Designing a nanobody against a maltose acetyltransferase domain-containing protein

Our target is a maltose acetyltransferase domain-containing protein from Bacillaceae: MKDKLKIHYKRGTEELKRDNIRAHRLNQEFNNTDVEEFERKEEIIRTLFGSVGDHPSLEHNFHCDLGYNIHVGDNFYAGYNCTILDMTEVIIGDNYLYENGDKLAEKLALLDD

Our starting nanobody is: EVQLVESGGGLVQPGGSLRLSCAASGFIFYRAGMSWVRQAPGKGLEWIGRILSFGSTAYNPSLESLVTISRDNSKNTLYLQMNSLRAEDTATYYCARLIVIIDSSGETPVLDVWGQGTTVTVSS

Computed backbone of the complex, before any changes:
Amino acid sequence: MKDKLKIHYKRGTEELKRDNIRAHRLNQEFNNTDVEEFERKEEIIRTLFGSVGDHPSLEHNFHCDLGYNIHVGDNFYAGYNCTILDMTEVIIGDNYLYENGDKLAEKLALLDD
Amino acid sequence: EVQLVESGGGLVQPGGSLRLSCAASGFIFYRAGMSWVRQAPGKGLEWIGRILSFGSTAYNPSLESLVTISRDNSKNTLYLQMNSLRAEDTATYYCARLIVIIDSSGETPVLDVWGQGTTVTVSS
Repeated sequence: MKDKLKIHYKRGTEELKRDNIRAHRLNQEFNNTDVEEFERKEEIIRTLFGSVGDHPSLEHNFHCDLGYNIHVGDNFYAGYNCTILDMTEVIIGDNYLYENGDKLAEKLALLDD
Repeated sequence: EVQLVESGGGLVQPGGSLRLSCAASGFIFYRAGMSWVRQAPGKGLEWIGRILSFGSTAYNPSLESLVTISRDNSKNTLYLQMNSLRAEDTATYYCARLIVIIDSSGETPVLDVWGQGTTVTVSS
């Protein structure tokens, strides 16, 4: 009986679990790079994020839920220990400079519109 | 082309229940956060709530006891369950895709794509 309840997974739910694991593995890979591995860091960012402009820069240690929901423009910079909770599309424009340790999209406020 | 199509509206008696549907196409639904909004005749827009890709929900506190938002990612469909309906719940109900825009002024949640709406009339 217990195993039959697990079989009721919906297809979209399984894809989200797979994608979450993919993002976490890419987070781990990024966070294990050496500080001077600039090309490798950028390669991982471009694989992880949904879209990336020119000259991205991201410090260790970075975390996100999915990766592909994150879209950044040119000259994106995020300092140490940035977390983006991208459970919906997150769009960041050009020339964004982000402080160390901040969390982005952590909780969406109620829309009053 | 991104499309959202609401359905399930109609005439319902006071105290009744109704479930609205929103069919999504043209984007990868399970990755997206979604929202419901309504507009009563002659009134402004009233936010109902939202559901994120992993199913986390938040509601307008004034409606929280009356509504439930859910999603079926296998059917690319968003739902709004409404219970104990009253005449004041008469409105056009819209579904919309939720995004977050982040810039130097802060984080702004935005409803970037809207459906055409489905009309609910609560009348005896």

The site centres on the target's short strand from Val90 to Ile92. The binder's CDR3 pairs with it through backbone hydrogen bonds and reaches the loop from target Leu104 to Leu111. CDR2 surrounds target Met87, while CDR1 meets the helix carrying target Leu16 and Asp19. Numbering is sequential along each chain, without an antibody scheme. Every structure and outcome here is computed, and none is measured.

Step 1. We put aspartate in place of binder Arg50, phenylalanine in place of Ile99 and proline in place of Val100. Arg50 grazes target Leu108, Ile99 rests on target Glu89, and Val100 pairs its backbone with target Glu89 and Ile91. The bottom line is much poorer predicted binding, so the start remains our working design. No reliable pose emerges. Proline lacks a backbone NH and may break the strand pairing, though the other replacements could contribute.

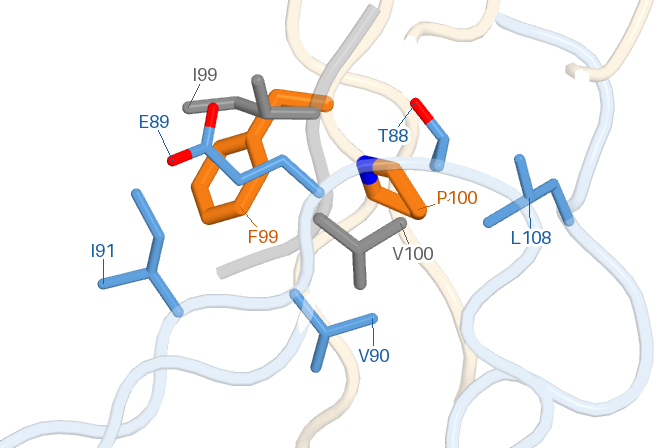
Binder Pro100 and Phe99 are laid onto the earlier pose by target Glu89 and Ile91, with old side chains gray, new ones orange and target residues blue. Here and below, any dashes link polar atoms that lie close in one sampled model; the text goes by what most predictions agree on, which may be fewer bonds.

Step 2. We try phenylalanine in place of binder Arg31 and leucine in place of Ile102. Arg31 contacts target Tyr68 and Asn69, while Ile102 sits among target Val90, Ile92, Tyr96 and Leu104. In this variant, predicted recognition is far poorer than in the working design. The binder cannot be placed with confidence, so we cannot tell which replacement is responsible.

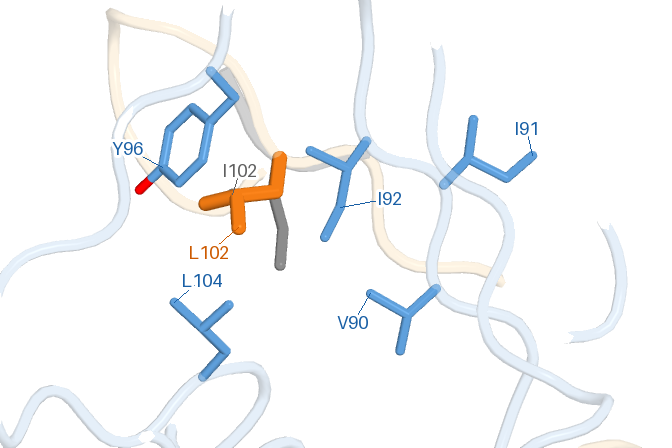
Leucine in place of binder Ile102 is shown with target Val90, Ile92, Tyr96 and Leu104.

Step 3. Next come alanine in place of binder Ser53, which hydrogen-bonds to target Met87, and aspartate in place of binder Pro109, which lies against target Leu111. After these replacements, the binder is predicted to bind tighter, and we keep both. Ala53 retains the backbone bond to Met87 and adds target Leu16. Asp109 meets target Leu108 and bonds to the backbone of target Ala109. Either the nonpolar contact or the new bond could explain the gain.

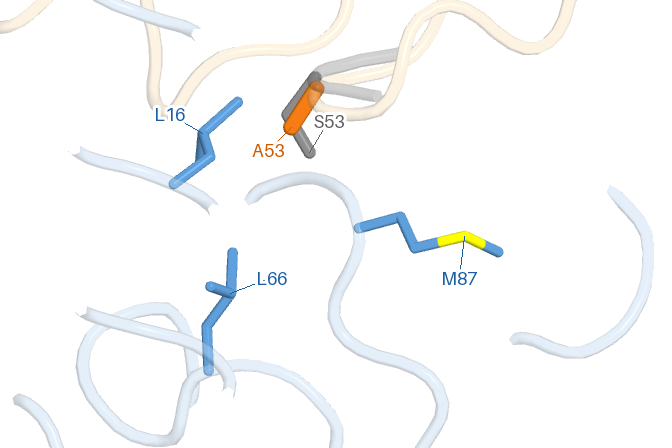
Alanine in place of binder Ser53 is shown with target Leu16, Leu66 and Met87.

Step 4. In CDR2, we put tyrosine in place of Arg50, aspartate in place of Phe54 and tryptophan in place of Tyr59. Arg50 skims target Leu108, Phe54 covers target Leu16, Asn20 and Met87, and Tyr59 has no lasting partner. The calculation suggests better binding, so all three join the working design. Tyr50 settles against Leu108, Asp54 keeps only Met87, and Trp59 stays free. Closer packing around Leu108 may help, but the contacts show no clear advantage for aspartate.

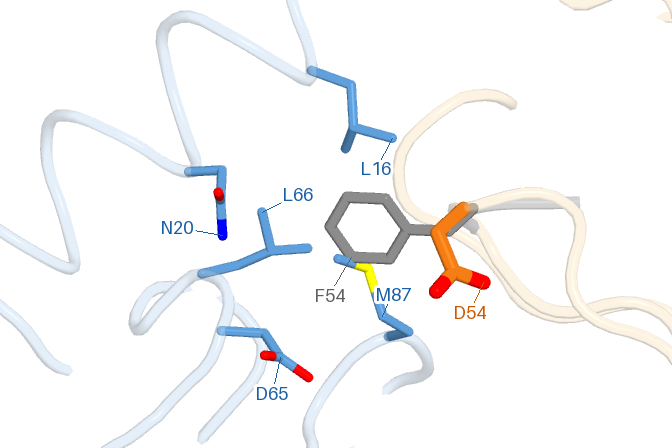
Aspartate in place of binder Phe54 is shown with target Leu16, Asn20 and Met87.

Step 5. In CDR3, we try serine in place of Ile99, which touches target Glu89, and isoleucine in place of Val100, which now touches target Val90. Should these replacements be made, recognition is expected to deteriorate, so we leave them out. Yet Ser99 hydrogen-bonds to Glu89, and Ile100 adds target Thr88, Ala105 and Leu108. Binder Asp112 also ends up near Glu89, and repulsion between the acids may outweigh those gains.

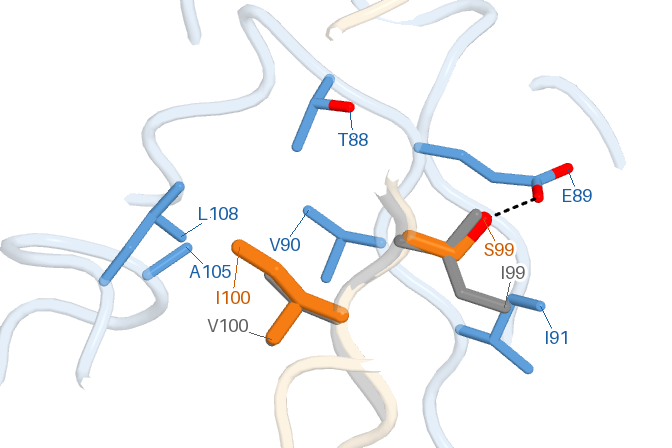
The binder replacements Ser99 and Ile100 appear with target Thr88, Glu89, Val90 and Ala105.

Step 6. We put arginine in place of binder Tyr50, phenylalanine in place of Asp54 and proline in place of Asp109. The outgoing residues touch target Leu108, Met87 and Ala109. Seemingly, this variant's predicted affinity is far lower than the working design's. Phe54 makes broad contact, reaching target Tyr9, but Arg50 and Pro109 largely let go of the target's Leu108 loop. Holding that loop may matter more than extra packing at 54.

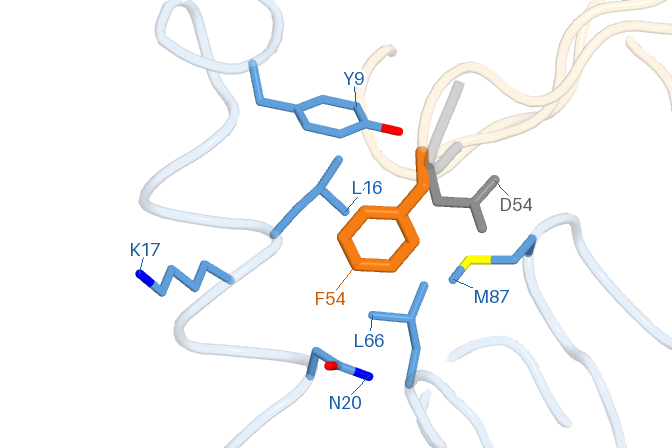
Phenylalanine in place of binder Asp54 is shown with target Tyr9, Leu16, Leu66 and Met87.

Step 7. Now alanine goes in place of binder Tyr30, and phenylalanine in place of both Leu52 and Asp109. Tyr30 lies along the helix and bonds to target Asp19, Leu52 touches target Met87 and Thr88, and Asp109 holds target Leu108 and Ala109. The bottom line is much poorer modelled binding. The pose moves, and Ala30 and Phe109 find no stable partners, although Phe52 keeps its neighbours. Losing both anchors is a plausible cause.

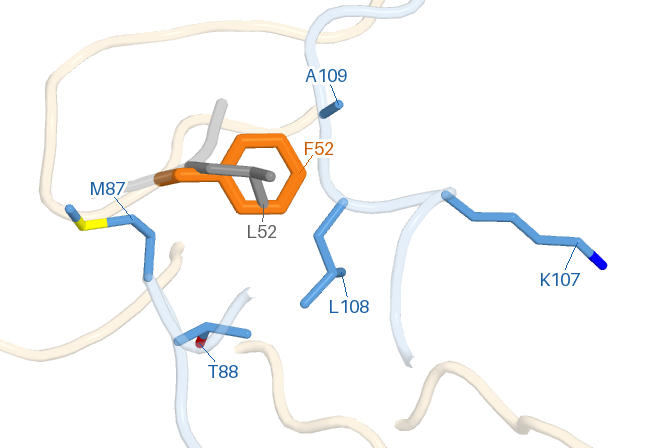
Phenylalanine in place of binder Leu52 is shown with target Met87, Thr88 and Leu108.

Step 8. We put serine in place of binder Ile99, isoleucine in place of Val100 and proline in place of Asp112. The first two touch target Glu89 and Val90, while Asp112 has no consistent contact. In this variant, predicted recognition improves on the working design, and we adopt all three. Ser99 bonds to Glu89, Ile100 meets target Thr88, Ala105 and Lys107, and binder Arg31 gains a salt bridge to target Asp19. Only Pro112 distinguishes this from step 5. It has no stable contact either, so it may act by removing an acid near Glu89 or by stiffening CDR3.

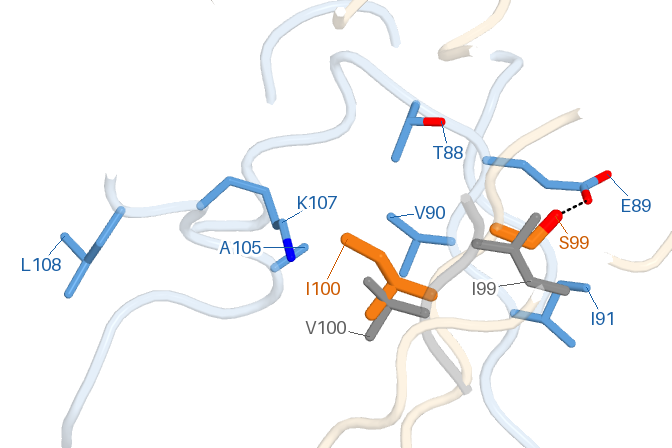
The binder replacements Ser99 and Ile100 appear with target Thr88, Glu89, Ala105 and Lys107.

Step 9. We try serine in place of binder Gly33, asparagine in place of Ser99 and phenylalanine in place of Asp103. Gly33's backbone bonds to target Thr88, Ser99 bonds to target Glu89, and Asp103 brushes target Tyr96. After these replacements, the binder is expected to bind far more loosely. There is no dependable pose, so crowding around Thr88 and Glu89 is only a guess.

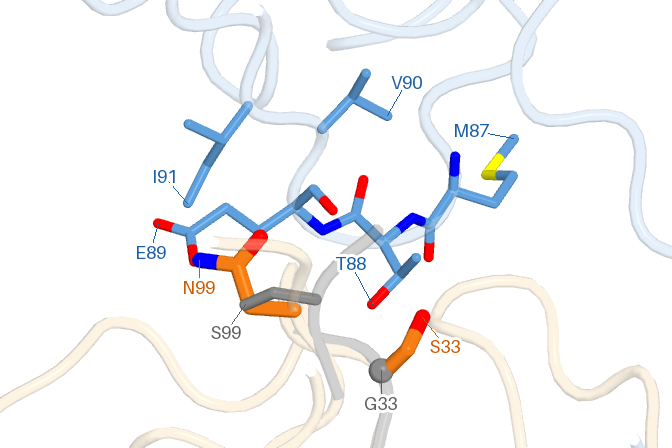
Binder Ser33 and Asn99 are laid onto the earlier pose beside target Met87, Thr88 and Glu89.

Step 10. We put isoleucine in place of binder Ser99, the partner of target Glu89, and valine in place of binder Ile100, which touches target Thr88, Ala105 and Lys107. The calculation suggests much poorer binding. The strand pairing survives, but the serine's hydrogen bond, the wider reach at 100 and the bridge to target Asp19 disappear. Pro112 is still present, so its benefit seems to depend on one or both of Ser99 and Ile100.

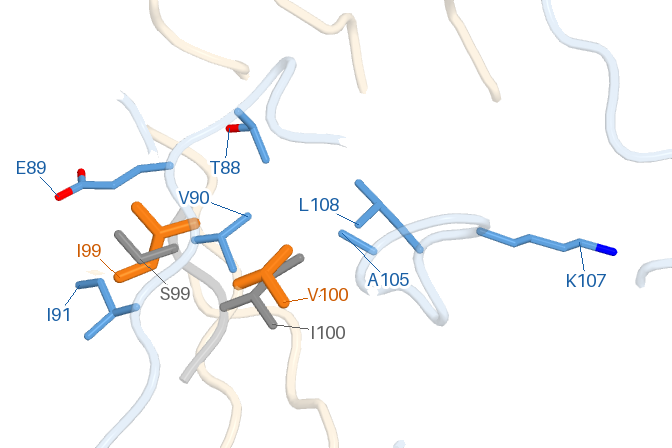
The binder replacements Ile99 and Val100 appear with target Glu89, Val90 and Ile91.

Step 11. Next are arginine in place of binder Tyr50, tyrosine in place of Trp59 and valine in place of Ile100. Tyr50 and Ile100 now both lean on target Lys107, while Trp59 has no regular partner. Should we make these replacements, recognition is predicted to deteriorate sharply. Arg50 bonds to the backbone of target Leu108, Val100 touches that leucine, and Tyr59 grazes target Leu111. The lost packing against Lys107 may be the cost.

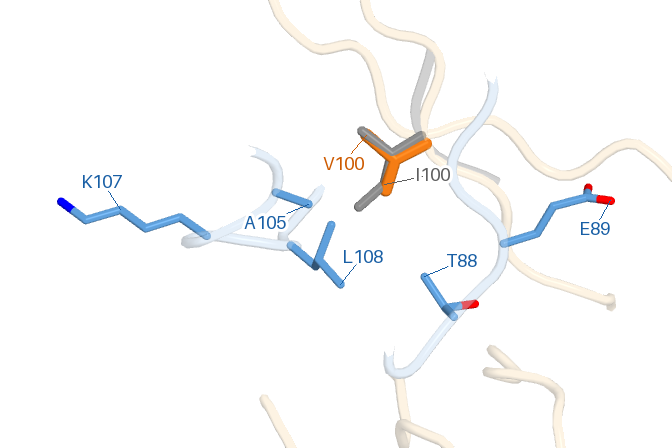
Valine in place of binder Ile100 is shown with target Thr88, Ala105, Lys107 and Leu108.

Step 12. We try methionine in place of binder Asp54, valine in place of Ser99 and phenylalanine in place of Ser104. These contact target Met87, Glu89 and, faintly, Tyr96, respectively. Seemingly, the computed affinity falls far below the working design's. The new side chains add target Leu16, Ile91 and Asn95, but the serine's bond and the bridge to target Asp19 vanish. Extra nonpolar contact apparently cannot make up for those polar links.

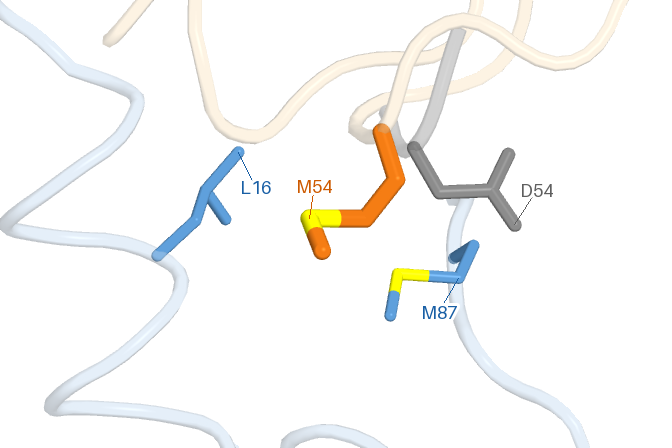
Methionine in place of binder Asp54 is shown with target Leu16 and Met87.

Step 13. We put tyrosine in place of binder Leu52, methionine in place of Leu98 and arginine in place of Ser99. Both leucines press against target Thr88, and the serine bonds to target Glu89. The bottom line is far poorer predicted binding. Arg99 forms a salt bridge with Glu89, but the binder shifts, and neither Tyr52 nor Met98 packs against Thr88. This area may have little room for larger side chains.

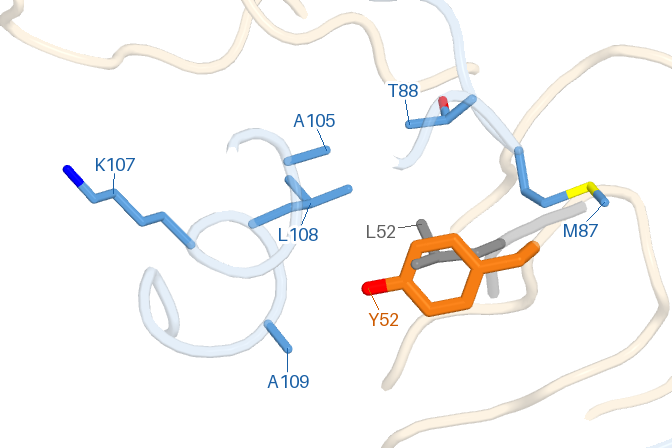
Tyrosine in place of binder Leu52 is shown with target Met87, Thr88 and Lys107.

Step 14. Now phenylalanine goes in place of binder Leu52, and methionine in place of both Ala58 and Ile102. Leu52 touches target Met87 and Thr88, Ala58 skims target Leu110, and Ile102 fills the patch around target Val90. In this variant, modelled recognition is much poorer than in the working design. Phe52 keeps its partners, Met58 brushes target Leu5, and Met102 trades Val90 for target Tyr98. The pose moves, as in every variant with an aromatic at 52, which hints that a ring fits badly there.

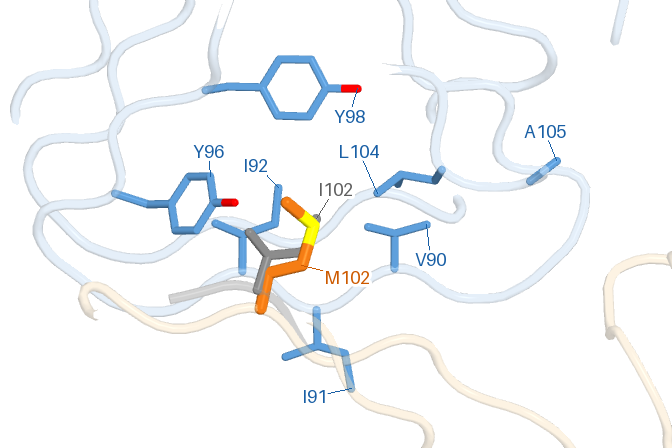
Methionine in place of binder Ile102 is shown with target Val90, Ile92, Tyr96 and Tyr98.

Step 15. We try histidine in place of binder Arg97, arginine in place of Ser99 and valine in place of Ile100. Arg97 forms a salt bridge with target Glu89, Ser99 bonds to the same acid, and Ile100 reaches target Ala105 and Lys107. After these replacements, the binder is predicted to bind more loosely. Arg99 takes over the bridge as His97 nearly loses contact, and Val100 rests on target Val90. The shorter reach at 100 and a lost bridge to target Asp19 may explain the decline.

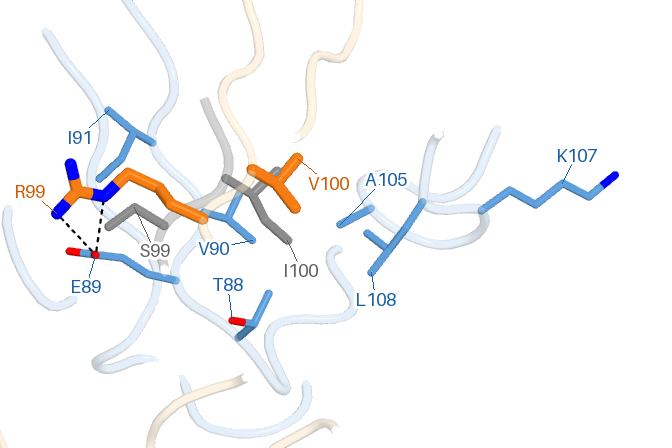
The binder replacements Arg99 and Val100 appear with target Glu89, Val90 and Ile91.

Step 16. We put serine in place of binder Asp54, glycine in place of Ser99 and valine in place of Ile100. Their target partners include Met87, Glu89 and Lys107, respectively. The calculation suggests far poorer binding. Ser54 still touches Met87, but Gly99 makes only faint contact and Val100 keeps just its backbone bonds. Strand pairing probably needs side-chain support, and glycine may also loosen the loop.

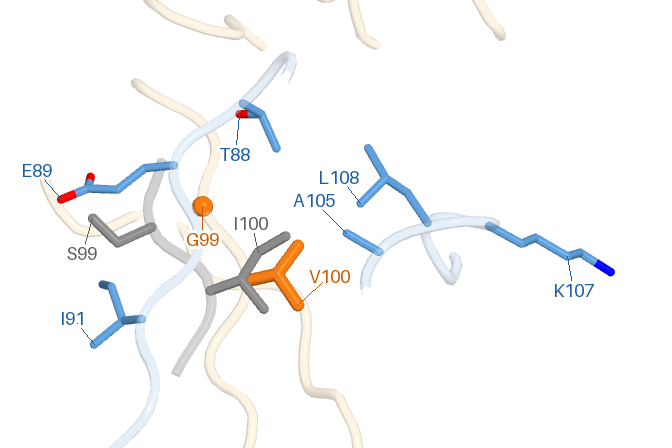
The binder replacements Gly99 and Val100 appear with target Thr88, Glu89 and Ile91.

Our best design is the one from step 8, predicted to bind far better than the start, with a confidently modelled interface. It carries Tyr50, Ala53, Asp54, Trp59, Ser99, Ile100, Asp109 and Pro112: EVQLVESGGGLVQPGGSLRLSCAASGFIFYRAGMSWVRQAPGKGLEWIGYILADGSTAWNPSLESLVTISRDNSKNTLYLQMNSLRAEDTATYYCARLSIIIDSSGETDVLPVWGQGTTVTVSS

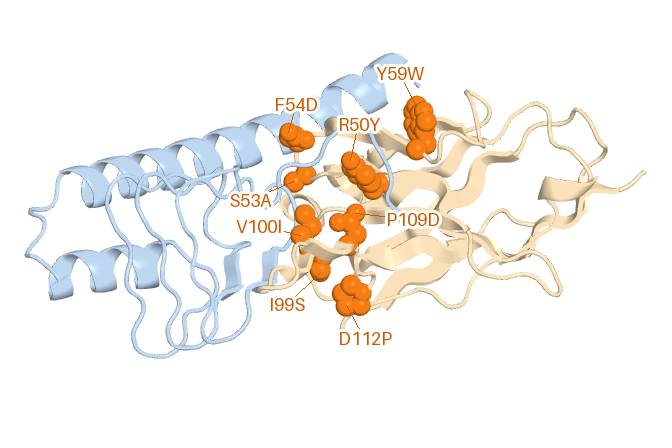
The final complex shows the target in pale blue and the binder in pale orange, with side chains that differ from the start as orange spheres.

So what does this target want? The predictions favor a CDR3 that pairs its backbone with target Glu89 and Ile91, with branched, nonpolar isoleucines at binder positions 100 and 102. For target Glu89, they favor a positive charge at binder 97, a small hydroxyl at 99, and proline over aspartate at 112. Around target Met87 and Thr88, they favor small residues at binder 33 and 53, leucines at 52 and 98, and aspartate at 54. At the edges, binder Tyr30 and Arg31 hold target Asp19, while binder Tyr50 and Asp109 hold target Lys107, each pair offering a ring and an opposite charge.

The predictions argue against proline in the paired strand, aromatics at binder 52, and trading polar links for nonpolar bulk. Because the replacements come in groups, most of these preferences describe combinations rather than single residues.